# Shaping a minibinder against the mitochondrial 10 kDa heat shock protein

A phenylalanine marks this site on the mitochondrial 10 kDa heat shock protein, sitting in a loop with nonpolar residues just before it and an aspartate and an arginine just after. A 94-residue minibinder meets this mixed surface with its helices 3 and 4.

Target sequence: IKFLPLFDRVLVERFTAETVTKGGIMLPEKSQGKVLQATVVAVGPGSVTQKGEIHPVSVKVGEKVLLPEYGGTKVILDDKDYFLFRDADILGKYVE

Starting binder: SREEIDRLFEEVYERLEELGRRVGDEEMARELRRVAERGRREGEAAAQRLLRAFNAFAMEIFYSEEDDAEELRRLQEAAERVFDTIMALLRAMQ

Folding the sequences together gives this model.
Amino acid sequence: IKFLPLFDRVLVERFTAETVTKGGIMLPEKSQGKVLQATVVAVGPGSVTQKGEIHPVSVKVGEKVLLPEYGGTKVILDDKDYFLFRDADILGKYVE
Amino acid sequence: SREEIDRLFEEVYERLEELGRRVGDEEMARELRRVAERGRREGEAAAQRLLRAFNAFAMEIFYSEEDDAEELRRLQEAAERVFDTIMALLRAMQ
């Protein structure tokens, strides 16, 4: 990936339906919701404080995160869909 | 809507002009505007190219060392207005 998010933005790649159902659970045909699990693929430097210091984002490349149902903006890189979210809008990250 | 997309393109032009004045690079602002105008008929593909071109420019400006914290904040605010408008444009097309 040759895209670096600006400010406090985080670039993520949503899980596929196949990845979500890998444990043998089939998604209902009527499921209309987006997959809300994603992997962080790039992070911005954070926002600049009033003193000129950088307040870094809360997630790191490679972490798995839970996204809100709404928001985010699709960014197409090398014919693949990625999504850009504000760091503050990411609901949480999964830890091992 | 088409009217919202057209309004957002005009807003992108205005905010690019403001940024160009603040960084002292009005030629850059004109070049990015030409990118936006040339591709306006192409829809989302044009907005994606504009985002990438703007991102490359912003990286050159804002990831270099700057001694004046107040000036850095003002430049970031101007760049954020451009960036947010481009993101709104993409959202309206999606």

Every effect described here comes from scoring the interface of a predicted structure, and none is confirmed by experiment. Each mutant is made from the incumbent, the best design so far, and compared with it. All mutations are in the binder.

## The target's N-terminal loop and nearby arginines

What does N55W, in helix 3, do to the complex? The mutant ranks lower than the starting design. The asparagine rests against target F3 and hydrogen bonds to the backbone of target L4, whereas with tryptophan the binder cannot be placed reliably. The double ring may be too large for a spot so near the target's backbone.

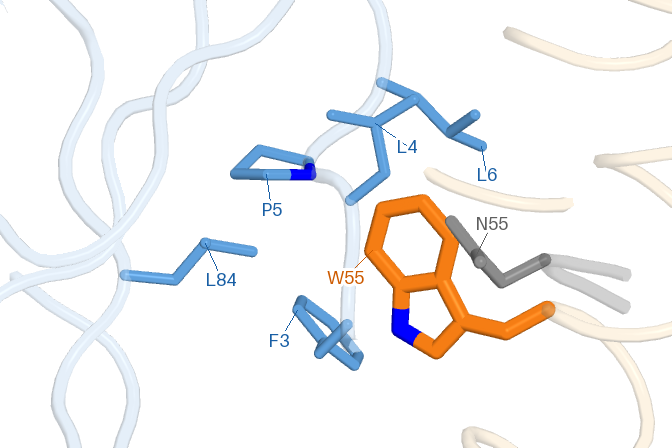
N55W beside target F3, L4 and L6, with the old side chain gray, the new one orange and target residues blue. Here and below, any dashes link polar atoms that lie close in one sampled model; the description keeps to bonds found in a majority of the models.

How does F83W fare in helix 4? It ranks about level with the incumbent, so F83 stays. Phenylalanine lies against target L6, F7, R9 and L84, and tryptophan keeps these neighbors while also reaching F3. There seems to be room for a larger ring, but no reward for it.

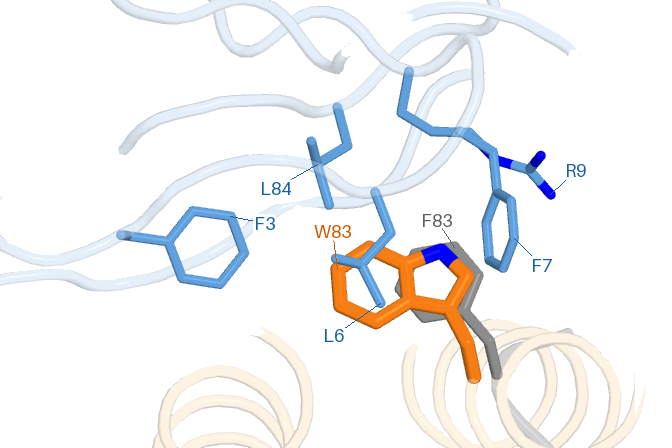
F83W among target F3, L6, F7, R9 and L84.

Does lengthening an acid in helix 4, with D84E, matter? Predicted binding is essentially unchanged, and the mutation is dropped. Aspartate forms a salt bridge with target R9, and glutamate reaches R86 as well. The added pairing may be offset by the cost of holding a more flexible side chain still.

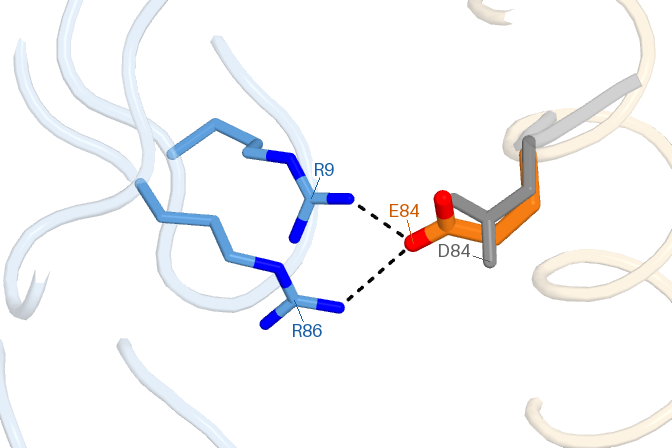
D84E with target R9 and R86.

What happens when E80M removes a charge from helix 4? The prediction is close to a tie, and E80 remains. Either side chain leans on target F7, which gains a contact with binder F62 and loses one with binder F83. Methionine appears to rearrange the packing around this ring without improving it.

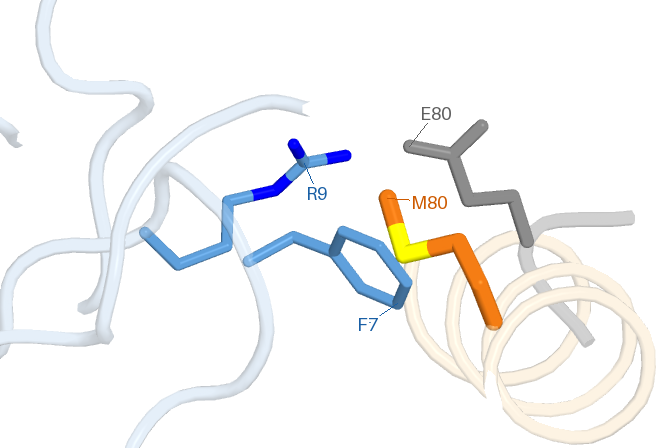
E80M next to target F7 and R9.

And the opposite exchange farther along the helix, M87E? This mutant is predicted to bind more tightly and becomes the incumbent. Methionine touches target T73 and L84. Glutamate gives up L84 but stays against T73, hydrogen bonds to it and forms a salt bridge with target R9. A carboxylate plausibly suits a place between a hydroxyl and a positive charge better than a nonpolar chain does.

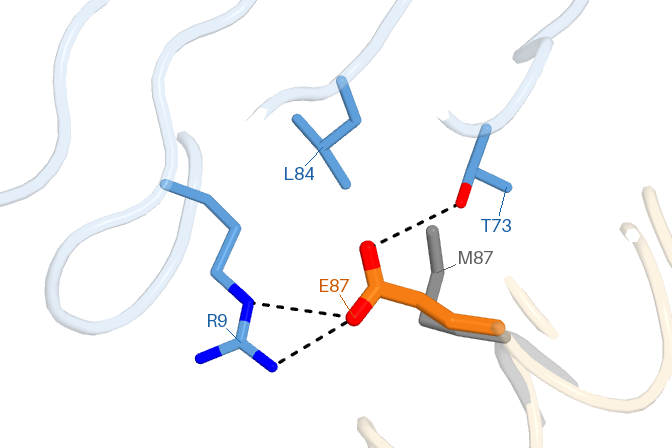
M87E with target R9, T73 and L84.

How does N55Y, back in helix 3, compare? It underperforms badly in silico and is discarded. Asparagine's contact with target F3 and its hydrogen bond to the L4 backbone give way to a complex with no dependable arrangement. Tyrosine and tryptophan are both bulky, which points to crowding, though there are no new contacts to confirm it.

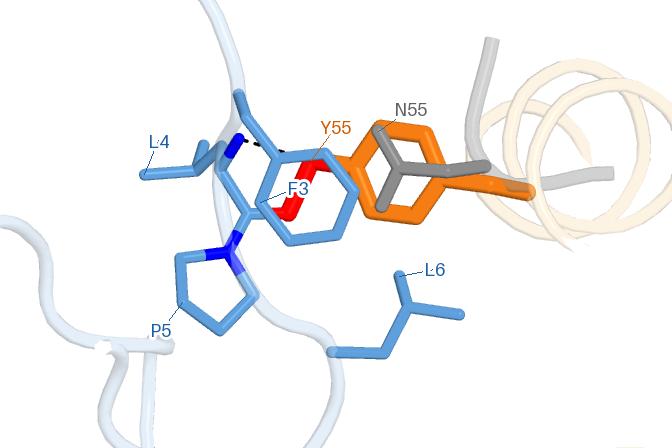
N55Y beside target F3, L4, P5 and L6.

What if E80G takes a side chain away altogether? The ranking hardly moves, and the incumbent stands. Here E80 touches target F7 and forms salt bridges with R9 and R86, but also lies near the like charge of target D8. Glycine only grazes F7, and the hydrogen bond from binder E87 to target T73 is among the contacts lost elsewhere. Attraction and repulsion may roughly cancel at position 80, which would also fit E80M.

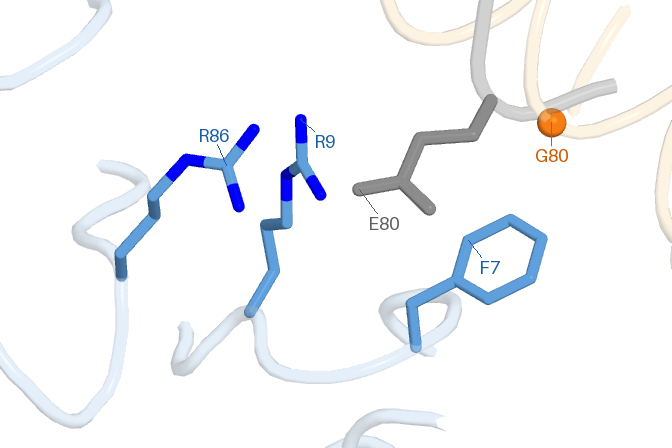
E80G with target F7, R9 and R86.

## The nonpolar surface around target F3, L6 and F7

What is the combined effect of L51I+A58G+A79S+Q94L? The set is predicted to destabilize the complex and is not kept. In helix 3, L51 sits against target V75 and A58 against target L6, while their replacements only brush the surface. In helix 4, serine loosens the contact that A79 makes with target F7. At the binder's tail, leucine loses the hydrogen bond from Q94 to the backbone of target K74. Binder F62 picks up target P45 and I54, apparently too little to compensate, and no single mutation can take the blame.

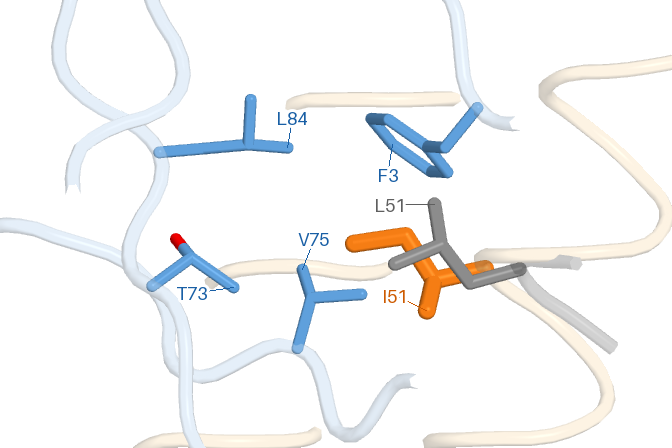
L51I among target F3, T73, V75 and L84.

Where does N55T land? It comes out ahead in the prediction and is carried forward with M87E. Threonine gives up the hydrogen bond to the backbone of target L4, keeps F3 and adds L6. Elsewhere, binder E44 loses its salt bridge with target K74 and binder E87 its hydrogen bond to target T73. Given the tryptophan and tyrosine results, a compact side chain with some nonpolar surface seems to fit best.

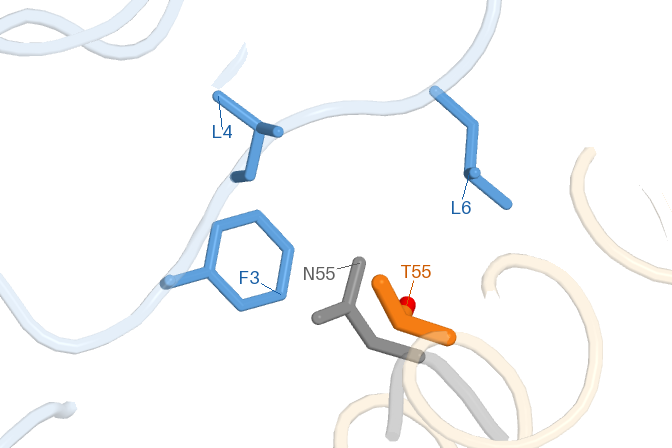
N55T with target F3, L4 and L6.

One helical turn along, what does A58I do? The mutant is predicted to bind far more tightly and takes over as incumbent. Alanine reaches only target L6, while isoleucine spans L6 and F7. Binder M59 and F62 also gain target P45, although binder E80 and F83 lose F7. The branched hydrocarbon probably fills space that alanine leaves open and seats helix 3 more snugly.

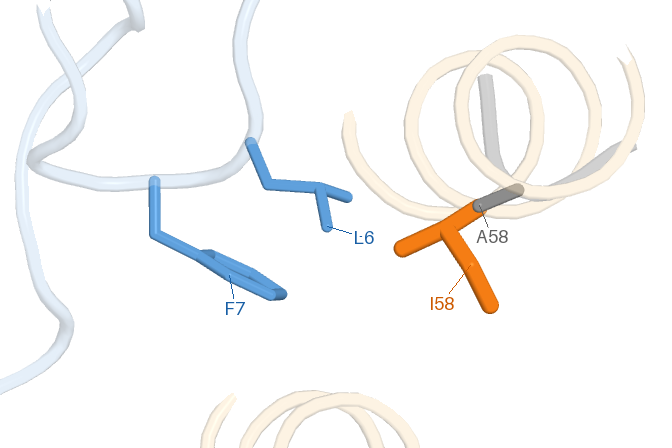
A58I against target L6 and F7.

How does E26P+L51F+E65V+R73L perform? It outperforms the incumbent in silico, and the whole set is kept. In helix 3, F51 touches target F3, V75 and L84, where leucine meets only V75. In helix 4, L73 keeps arginine's contact with target Q50 and adds V48. Position 26, in a loop, and position 65, in helix 3, have no lasting contact with the target before or after. Broader nonpolar packing is a reasonable explanation, but the credit cannot be divided among the mutations.

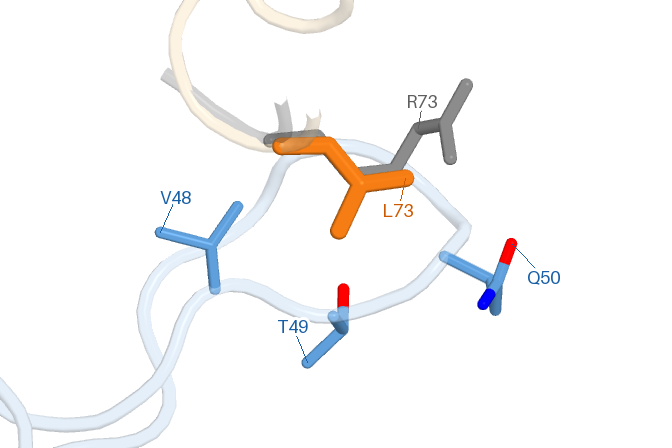
R73L beside target V48, T49 and Q50.

What follows when F83L removes a ring from helix 4? Predicted binding stays about the same, and F83 is retained. Phenylalanine now touches target L6, R9 and L84, and leucine exchanges L84 for F7. Binder D84 and E87 regain salt bridges with target R9, while helix 3 loses some contact with target F7 and P45. Alongside F83W, this suggests that various large nonpolar side chains serve here.

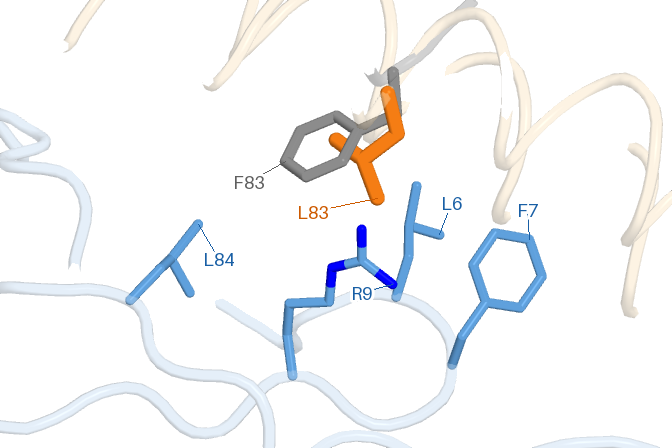
F83L among target L6, F7, R9 and L84.

Does M59W, in helix 3, shift the ranking? Not appreciably, so methionine stays. Both side chains lie against target L4, L6 and P45, and tryptophan adds a hydrogen bond to the L4 backbone. However, binder F62 loses target F7, V48 and I54, so a local gain may be paid for one turn away.

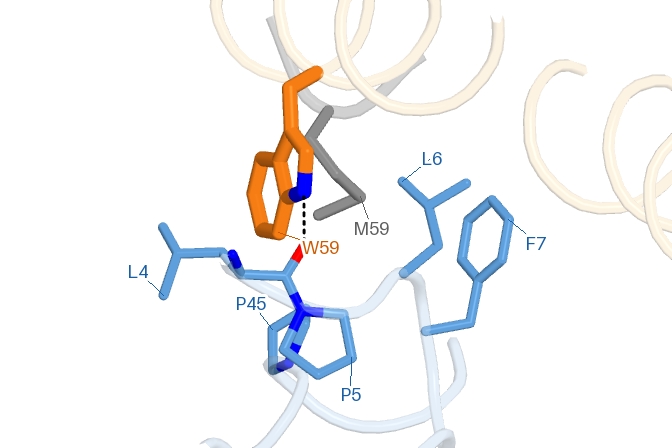
M59W with target L4, P5, L6, F7 and P45.

## The strands carrying target V48 and V75

What comes of Q76I, in helix 4? The mutant is predicted to bind much more weakly and is set aside. Glutamine touches target F7 and V48 and hydrogen bonds to the V48 backbone. Isoleucine keeps both neighbors, but its side chain cannot make that bond. Binder F54, I58 and M59 also lose target L6, F7 and P45, respectively, suggesting that the amide helps hold the whole binder in register.

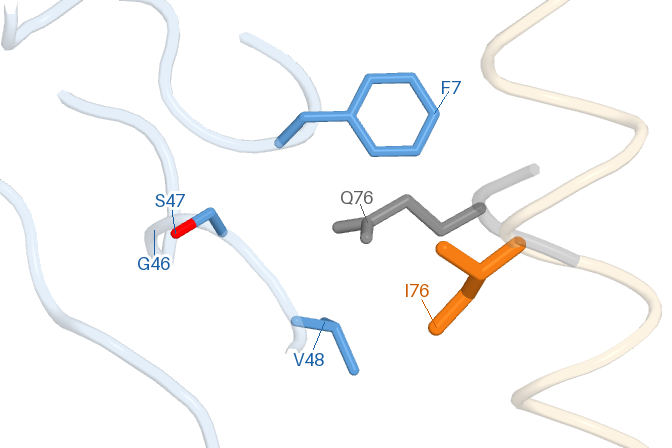
Q76I near target F7, G46, S47 and V48.

What about Q76G at the same position? It ranks far lower, and Q76 stays. Glycine makes only a glancing contact with target F7 and loses V48 entirely, while helix 3 again sheds contacts with target L6 and F7. Since both a bulky replacement and a tiny one fall well behind, the missing hydrogen bond is the likeliest shared cause.

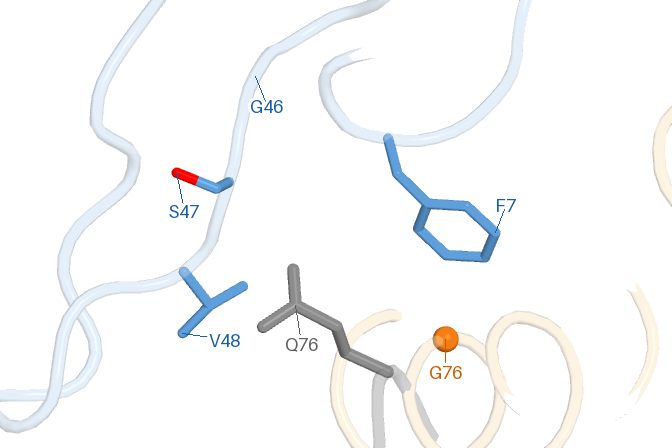
Q76G near target F7, G46, S47 and V48.

How does the complex respond to F51K, in helix 3? The mutation is predicted to destabilize it severely and is not adopted. Phenylalanine nestles among target F3, V75 and L84, whereas the lysine mutant has no trustworthy placement on the target. A charge would presumably have to shed water in this nonpolar patch without finding a partner.

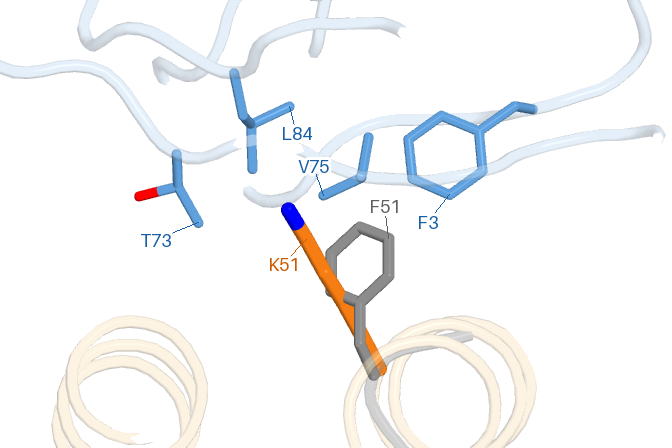
F51K, laid onto the earlier design's pose, with target F3, T73, V75 and L84.

## The interface as a whole

The best design overall carries E26P+L51F+N55T+A58I+E65V+R73L+M87E. It ranks far higher than the starting binder, and its interface is predicted with confidence.

Final binder: SREEIDRLFEEVYERLEELGRRVGDPEMARELRRVAERGRREGEAAAQRLFRAFTAFIMEIFYSVEDDAEELLRLQEAAERVFDTIEALLRAMQ

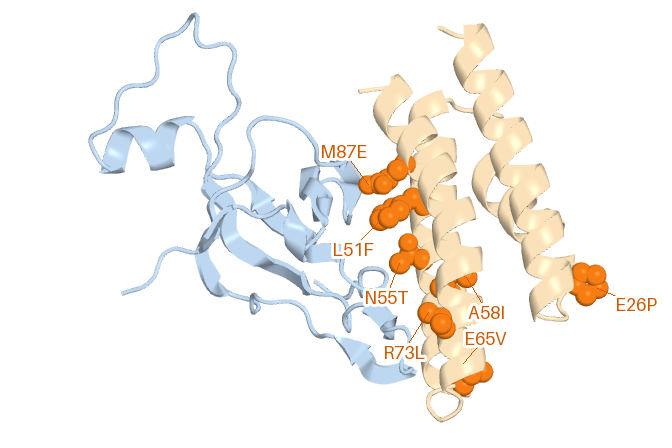
The final complex, with the target pale blue, the binder pale orange and side chains that differ from the start as orange spheres.

The predictions favor a closely fitted, largely nonpolar face on helix 3. Isoleucine at binder position 58, against target L6 and F7, gives the largest gain from a single mutation, and compact threonine suits position 55, beside target F3 and L6. Position 51 appears to need a nonpolar side chain for target F3, V75 and L84, though phenylalanine's advantage over leucine is never isolated. Binder M59 and F62 extend this face to target P45.

Around that face, the predictions favor well-placed polar groups: glutamine at binder position 76 for the backbone of target V48, and glutamate at 87 near target T73. In the final complex E87 hydrogen bonds to T73, although its salt bridge with target R9 is absent. Binder Q48, R52 and Q94 make hydrogen bonds along the backbone of target K74 and I76, but none is tested alone. Binder positions 59, 80, 83 and 84 tolerate the replacements tried without benefiting.

The changes to avoid, according to the predictions, are a bulky ring at binder position 55, a charged side chain such as lysine at 51, and the loss of the hydrogen-bonding amide at 76.